Scientist: The target is a bacterial sirohydrochlorin cobaltochelatase, with this sequence: MKDAMLVMVHGSPRPIANTDMFAVVDVVRERGVYPIVEVGFMECNEPSIPQAIDRCVEQGAQRVIAVPYFLHTGMHVTDDLPNLLDQAQAQYPEVQFLMGDYLGHDPLLADVILERAKQVEA

The starting binder is a nanobody: EVQLVESGGGLVQPGGSLRLSCTASGMIRSIYTMGWYRQAPGNQRELAATIKSDGSTEYADSVKGRFTISRDKNTVYLQMNSLKPEDTAVYYCHLFASTERFRFATYWGQGTQVTVSS

Modelled complex:
Amino acid sequence: MKDAMLVMVHGSPRPIANTDMFAVVDVVRERGVYPIVEVGFMECNEPSIPQAIDRCVEQGAQRVIAVPYFLHTGMHVTDDLPNLLDQAQAQYPEVQFLMGDYLGHDPLLADVILERAKQVEA
Amino acid sequence: EVQLVESGGGLVQPGGSLRLSCTASGMIRSIYTMGWYRQAPGNQRELAATIKSDGSTEYADSVKGRFTISRDKNTVYLQMNSLKPEDTAVYYCHLFASTERFRFATYWGQGTQVTVSS
Repeated sequence: MKDAMLVMVHGSPRPIANTDMFAVVDVVRERGVYPIVEVGFMECNEPSIPQAIDRCVEQGAQRVIAVPYFLHTGMHVTDDLPNLLDQAQAQYPEVQFLMGDYLGHDPLLADVILERAKQVEA
Repeated sequence: EVQLVESGGGLVQPGGSLRLSCTASGMIRSIYTMGWYRQAPGNQRELAATIKSDGSTEYADSVKGRFTISRDKNTVYLQMNSLKPEDTAVYYCHLFASTERFRFATYWGQGTQVTVSS
């Protein structure tokens, strides 16, 4: 077991706001591409991103592939999230850290937007 | 492909100085952090010094005041003064950088040996 996927989420003071994200992550976990899948929050909720990284390493991850669950760029995507991974690299020097692109733009997101619009045209 | 080319290691007497350099090449969009980690025999790799894109630096407590990190574009330098036997290690160039959009990855050099021995 060597790869972990870490989904990095802002978090919310209203925990129910995270429900749909967990549903998406459950689908990712069900697909079985990564033996380890964890969610980490920047704020408000547990586990924090550092705690989620600790969980990945405790499960034997040799490589952590982190993906920002963000639709927009900003200080989190450009500064805060890379900083958290850089700090983790200092804590776990033998683990490789990668950060994927934020969700931003993707043909799949365009498909979802169009489908949601179609659902109300009747 | 991103590549890191290190130089400047070697054998030096206690109290001596060495200057390490590392140049990152390839399709690099942006650099978040460059620096040096080191690994002594029988120990885990540890941070020695890093410098971020905004110029801020971080040093291990064991090297503060003796090591100075600096960067010129894709090249990072580590000036190591007042070297001690406990500084003996393989020094690995470290790069945390994006090659595309906001995708970041860690890259490592092959390492350069620094030996401080009388």

With each chain numbered sequentially, not by an antibody scheme, where does the binder sit?

Colleague: All structures here, and every gain, loss or tie, are computed estimates, not measurements. The site spans the target's helical residues from V77 to A90, a strand from Q96 to M99, and nearby loops. The binder's CDR3 pairs backbone to backbone with that strand, CDR1 and CDR2 meet the target's N83 and D86, and the framework rests against the target's Q89, A90 and P93.

Scientist: What does F96->R do in CDR3?

Colleague: It is predicted to be damaging. The binder's F96 lies against the target's P82 and L85, and with arginine there is no reliable model of the complex. A charged group probably suits that nonpolar patch poorly. The starting design remains the incumbent, the best so far.

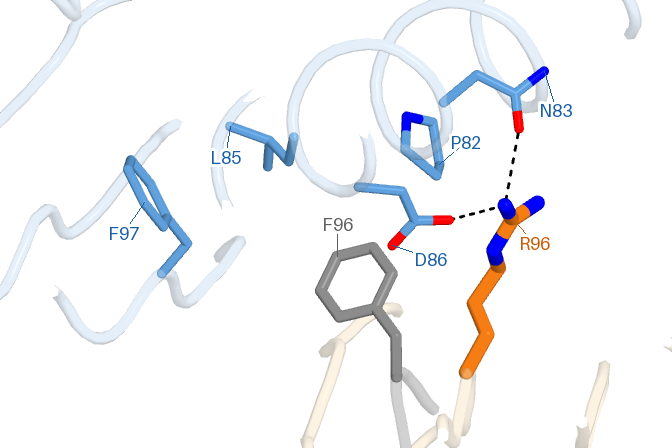
Binder mutation F96->R near target P82, L85 and D86, with the old side chain gray, the new one orange and target residues blue. Only one of the repeated predictions is pictured each time, with dashes for its possible hydrogen bonds; only those that persist from model to model count as bonds in the text.

Scientist: And T33->H, in CDR1?

Colleague: This is computed to be unfavorable, so threonine stays. It touches and hydrogen-bonds to the target's D86, whereas the histidine variant cannot be placed with confidence. The larger ring may not fit where a small hydroxyl reaches the carboxylate.

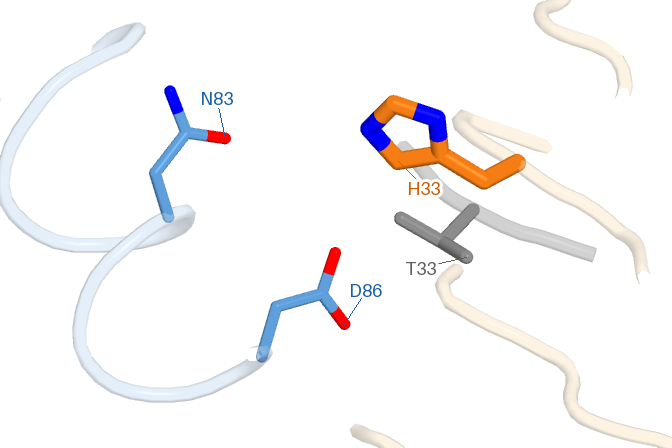
Binder mutation T33->H beside target N83 and D86.

Scientist: What about its neighbor, Y32->H?

Colleague: That mutation is predicted to be advantageous and gives a new incumbent. Both rings lie against the target's P82, N83 and D86. Tyrosine hydrogen-bonds to the backbone of target D79 and N83, while the shorter histidine bonds to N83 itself, perhaps a better match.

Elsewhere, the binder's K52 loses its bond to N83, and CDR3 shifts. Binder R101 gives up its salt bridge to target D101, binder R103 gains a backbone bond to target M99, and binder F102 meets target L98. The gain may therefore not be purely local.

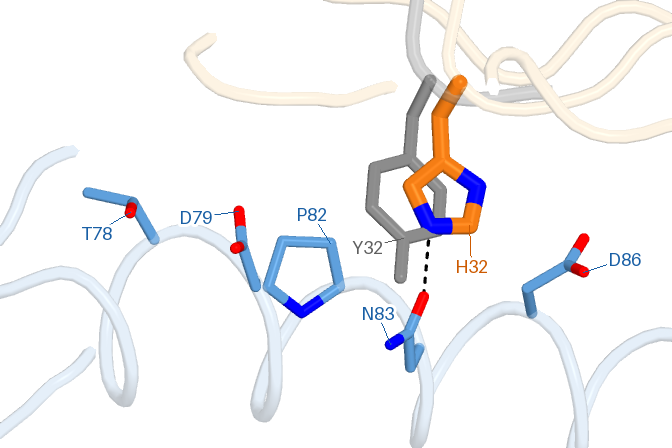
Binder mutation Y32->H with target D79, P82, N83 and D86.

Scientist: How does F102->Y fare in CDR3?

Colleague: It is predicted to be tolerated, with no real gain. Either ring touches the target's L98, and the added hydroxyl finds no partner. The binder's H94 loses touch with target Q89. The incumbent stands.

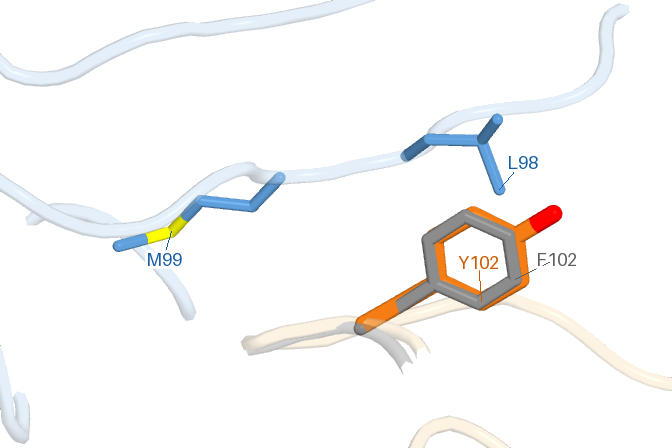
Binder mutation F102->Y near target L98 and M99.

Scientist: Next door, R103->K?

Colleague: This one is computed to be strongly favorable and is carried forward. Arginine has a backbone bond to the target's M99, a salt bridge to its D101, and contact along its M99, G100 and Y102. Lysine only rests against D101.

However, binder R101 regains its salt bridge to D101, and binder F102 leaves target L98 for T73, while binder T106 loses some contact with target Q89. My inference is that the slimmer lysine lets the loop settle better, even though it touches less itself.

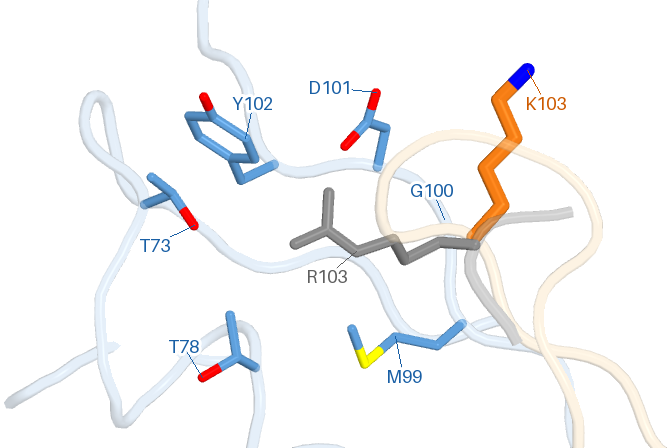
Binder mutation R103->K with target M99, G100, D101 and Y102.

Scientist: Further along CDR3, what comes of F104->Y?

Colleague: The variant is predicted to be damaging and is set aside. Tyrosine keeps phenylalanine's contact with the target's P82 and M99, and the backbone bond to M99. But the loop shifts again: binder K103 moves onto M99, binder F102 trades target T73 for L98, and the salt bridge from binder R101 disappears. The hydroxyl may be awkward in this nonpolar spot.

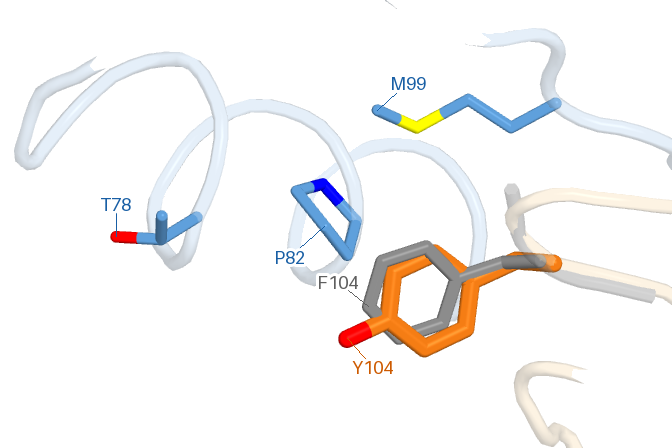
Binder mutation F104->Y among target T78, P82 and M99.

Scientist: And S56->T, in CDR2?

Colleague: It is computed to be neutral, and serine stays. Neither residue makes lasting contact with the target, so the extra methyl has little to act on.

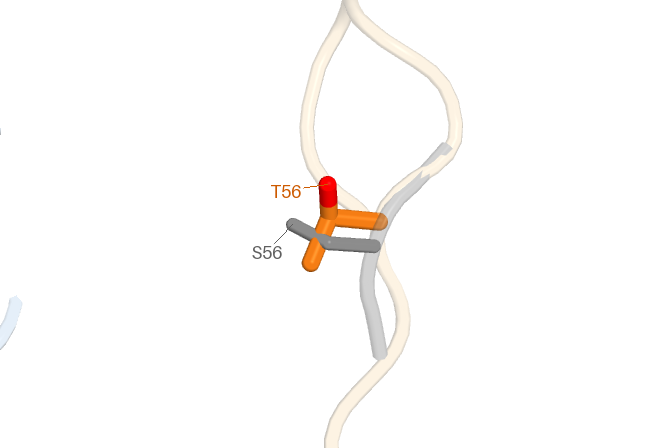
Binder mutation S56->T, with no target residue near enough to draw.

Scientist: What does F102->Y do now that K103 is present?

Colleague: Again it is predicted to be tolerated, leaving the incumbent in place. The ring now lies against the target's T73, V77, T78 and Y102, with or without the hydroxyl, which makes no hydrogen bond.

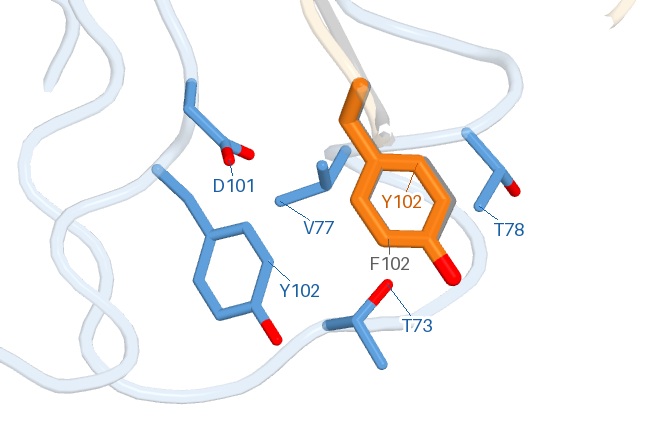
Binder mutation F102->Y with target T73, V77, T78 and Y102.

Scientist: How about E58->H + F102->I?

Colleague: Together they are computed to be unfavorable, and neither is kept. Binder position 58, in CDR2, has no steady contact as glutamate or histidine. Isoleucine at 102 retains the target's V77, T78 and Y102 but loses T73. It may cover that surface less well than a ring, though the two mutations cannot be separated.

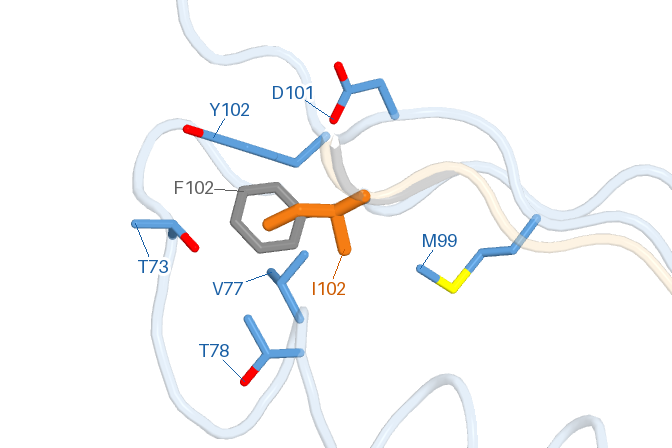
Binder mutation F102->I with target T73, V77, T78 and Y102.

Scientist: And F96->Y + T106->V, both in CDR3?

Colleague: The pair is predicted to be severely damaging and is dropped. No dependable pose emerges, so I can only reason from the incumbent. Tyrosine brings a hydroxyl toward the target's nonpolar P82 and L85, while valine removes the threonine hydroxyl from a position that hydrogen-bonds to the target's Q89 and F97 backbone. Either or both could be responsible.

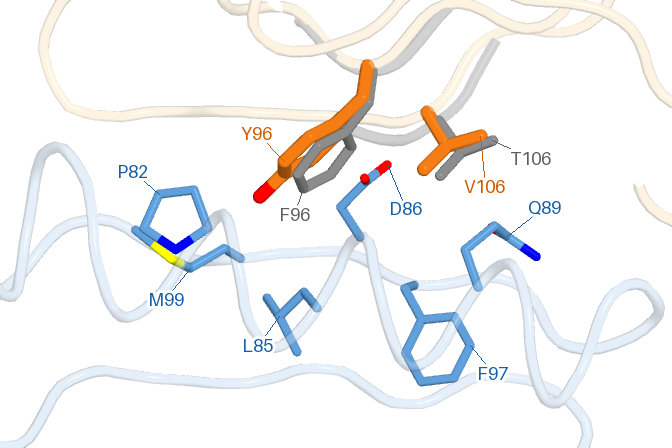
Binder mutations F96->Y + T106->V, laid onto the earlier design's pose, near target P82, L85, Q89 and F97.

Scientist: What happens with E58->K + F102->Y?

Colleague: This combination is predicted to be advantageous and becomes the incumbent. Binder K58 just grazes the target's A90, binder Y102 keeps the contacts of phenylalanine, and binder K52 recovers its hydrogen bond to target N83.

Since F102->Y alone is neutral on the same background, the gain points to K58, by itself or together with the tyrosine. Replacing a negative charge with a positive one may suit a helix carrying the target's D86, although K58 forms no salt bridge.

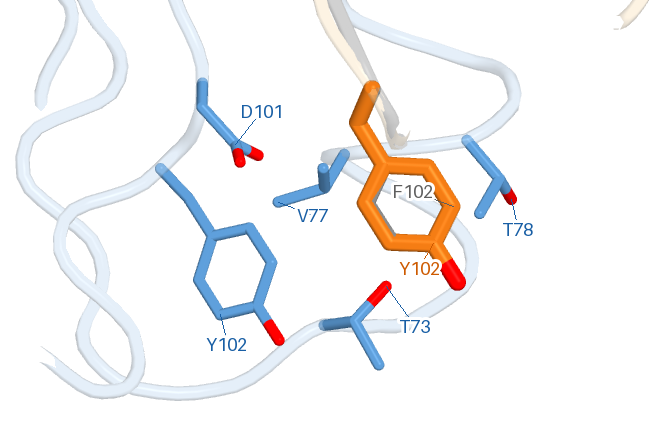
Binder mutation F102->Y, one half of the pair, with target T73, V77, T78 and Y102.

Scientist: Back in CDR3, what about F96->L?

Colleague: It is computed to be highly unfavorable, so phenylalanine stays. The complex can no longer be modelled with confidence. Leucine is nonpolar too, which suggests that the target's P82 and L85 need the size or flat shape of the ring as well as its hydrophobicity.

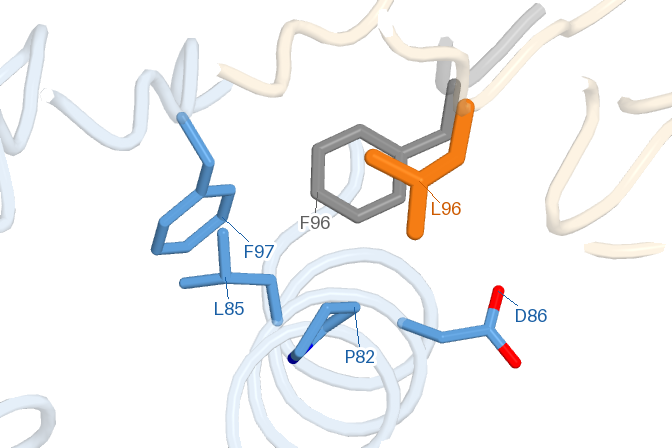
Binder mutation F96->L near target P82 and L85.

Scientist: And reverting CDR1 with H32->Y?

Colleague: The reversion is predicted to be very damaging, and histidine is retained. It sits against the target's P82, N83 and D86 and bonds to N83, while the tyrosine variant has no trustworthy pose. Tyrosine does have a pose in the starting design, so its effect seems to depend on the other mutations, in a way the contacts don't explain.

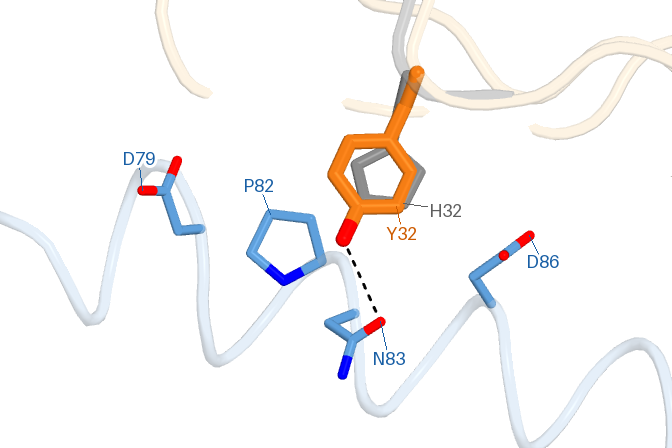
Binder mutation H32->Y with target D79, P82, N83 and D86.

Scientist: What does K52->R do in CDR2?

Colleague: The computed effect is about neutral, and lysine stays. It hydrogen-bonds to the target's N83. Arginine lies against N83, bonds to its backbone and adds a salt bridge to target D86. That brings no net gain, perhaps because an exposed ion pair must compete with water.

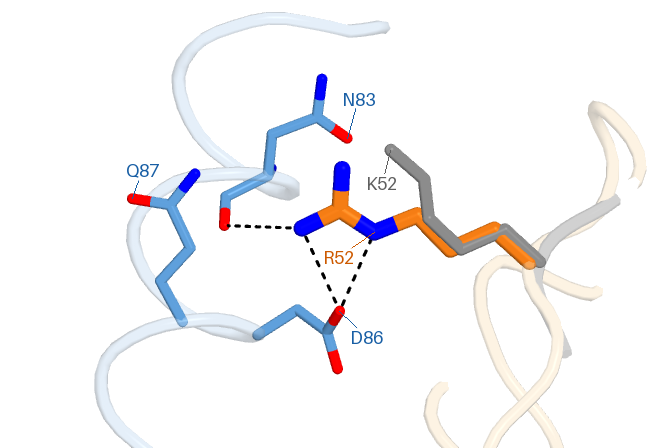
Binder mutation K52->R with target N83, D86 and Q87.

Scientist: How does F104->G fare?

Colleague: It is computed to be strongly unfavorable and is not kept. The backbone bond to the target's M99 survives, but nothing covers P82 and M99 as the ring does. Binder K103 moves onto M99, binder Y102 meets target L98, binder R101 loses its salt bridge, and binder H32 loses touch with target D86. Glycine probably leaves a gap and loosens the loop.

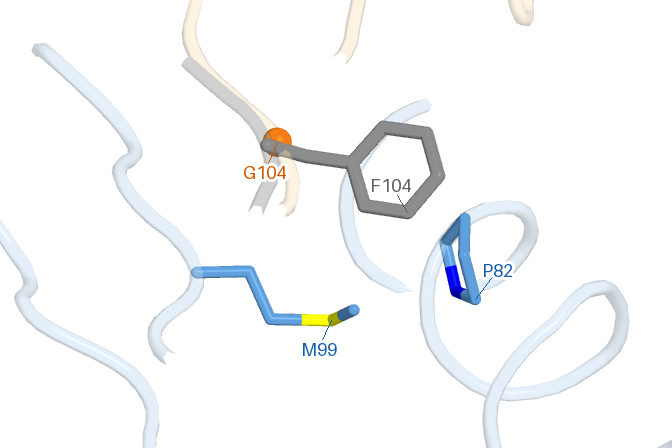
Binder mutation F104->G beside target P82 and M99.

Scientist: And F104->M?

Colleague: Methionine is predicted to be tolerated, without displacing the incumbent. It keeps the backbone bond and side-chain contact with the target's M99, though it loses P82. Taken with glycine and tyrosine, this suggests that the position needs nonpolar bulk, but not necessarily a ring.

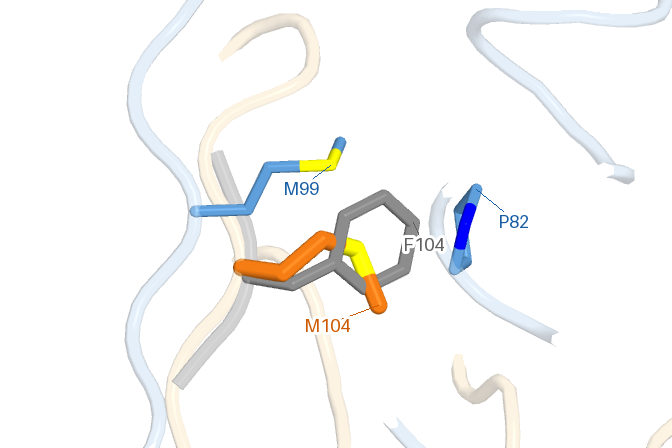
Binder mutation F104->M beside target P82 and M99.

Scientist: Which design comes out best overall?

Colleague: The one carrying Y32->H + E58->K + F102->Y + R103->K. It is predicted to be far better than the start, with a confidently modelled interface. Its sequence is: EVQLVESGGGLVQPGGSLRLSCTASGMIRSIHTMGWYRQAPGNQRELAATIKSDGSTKYADSVKGRFTISRDKNTVYLQMNSLKPEDTAVYYCHLFASTERYKFATYWGQGTQVTVSS

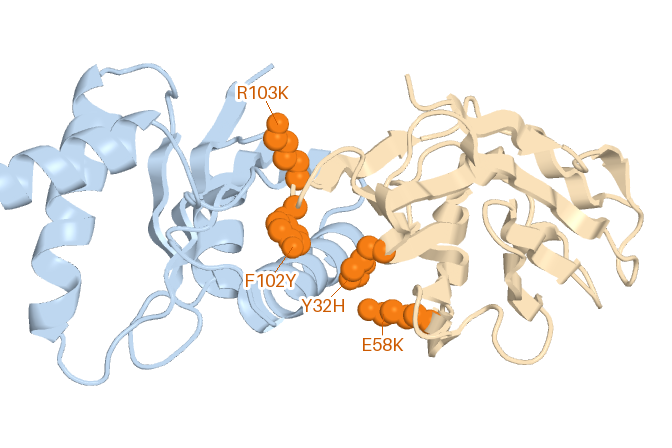
The whole final complex, with the target pale blue, the binder pale orange and side chains that differ from the start as orange spheres.

Scientist: So what does this target want from a binder?

Colleague: The predictions favor nonpolar cover for the target's P82, L85 and M99, from phenylalanine at binder position 96 and phenylalanine or methionine at 104. Binder residues 104 and 106 pair with the target's strand, and either phenylalanine or tyrosine at 102 suits its T73, V77, T78 and Y102. The framework contacts around target Q89 to P93 persist, but are untested.

On the polar side, the predictions favor binder H32 and T33 against target N83 and D86, lysine or arginine at 52, and lysine at 58, at least alongside binder Y102. They also favor lysine at 103, with binder R101 pairing with target D101.

They argue against arginine or leucine at binder position 96, glycine or tyrosine at 104, histidine at 33 and a return to tyrosine at 32. Extra contacts at one residue are no guarantee of improvement, so each mutation is best judged across the whole interface.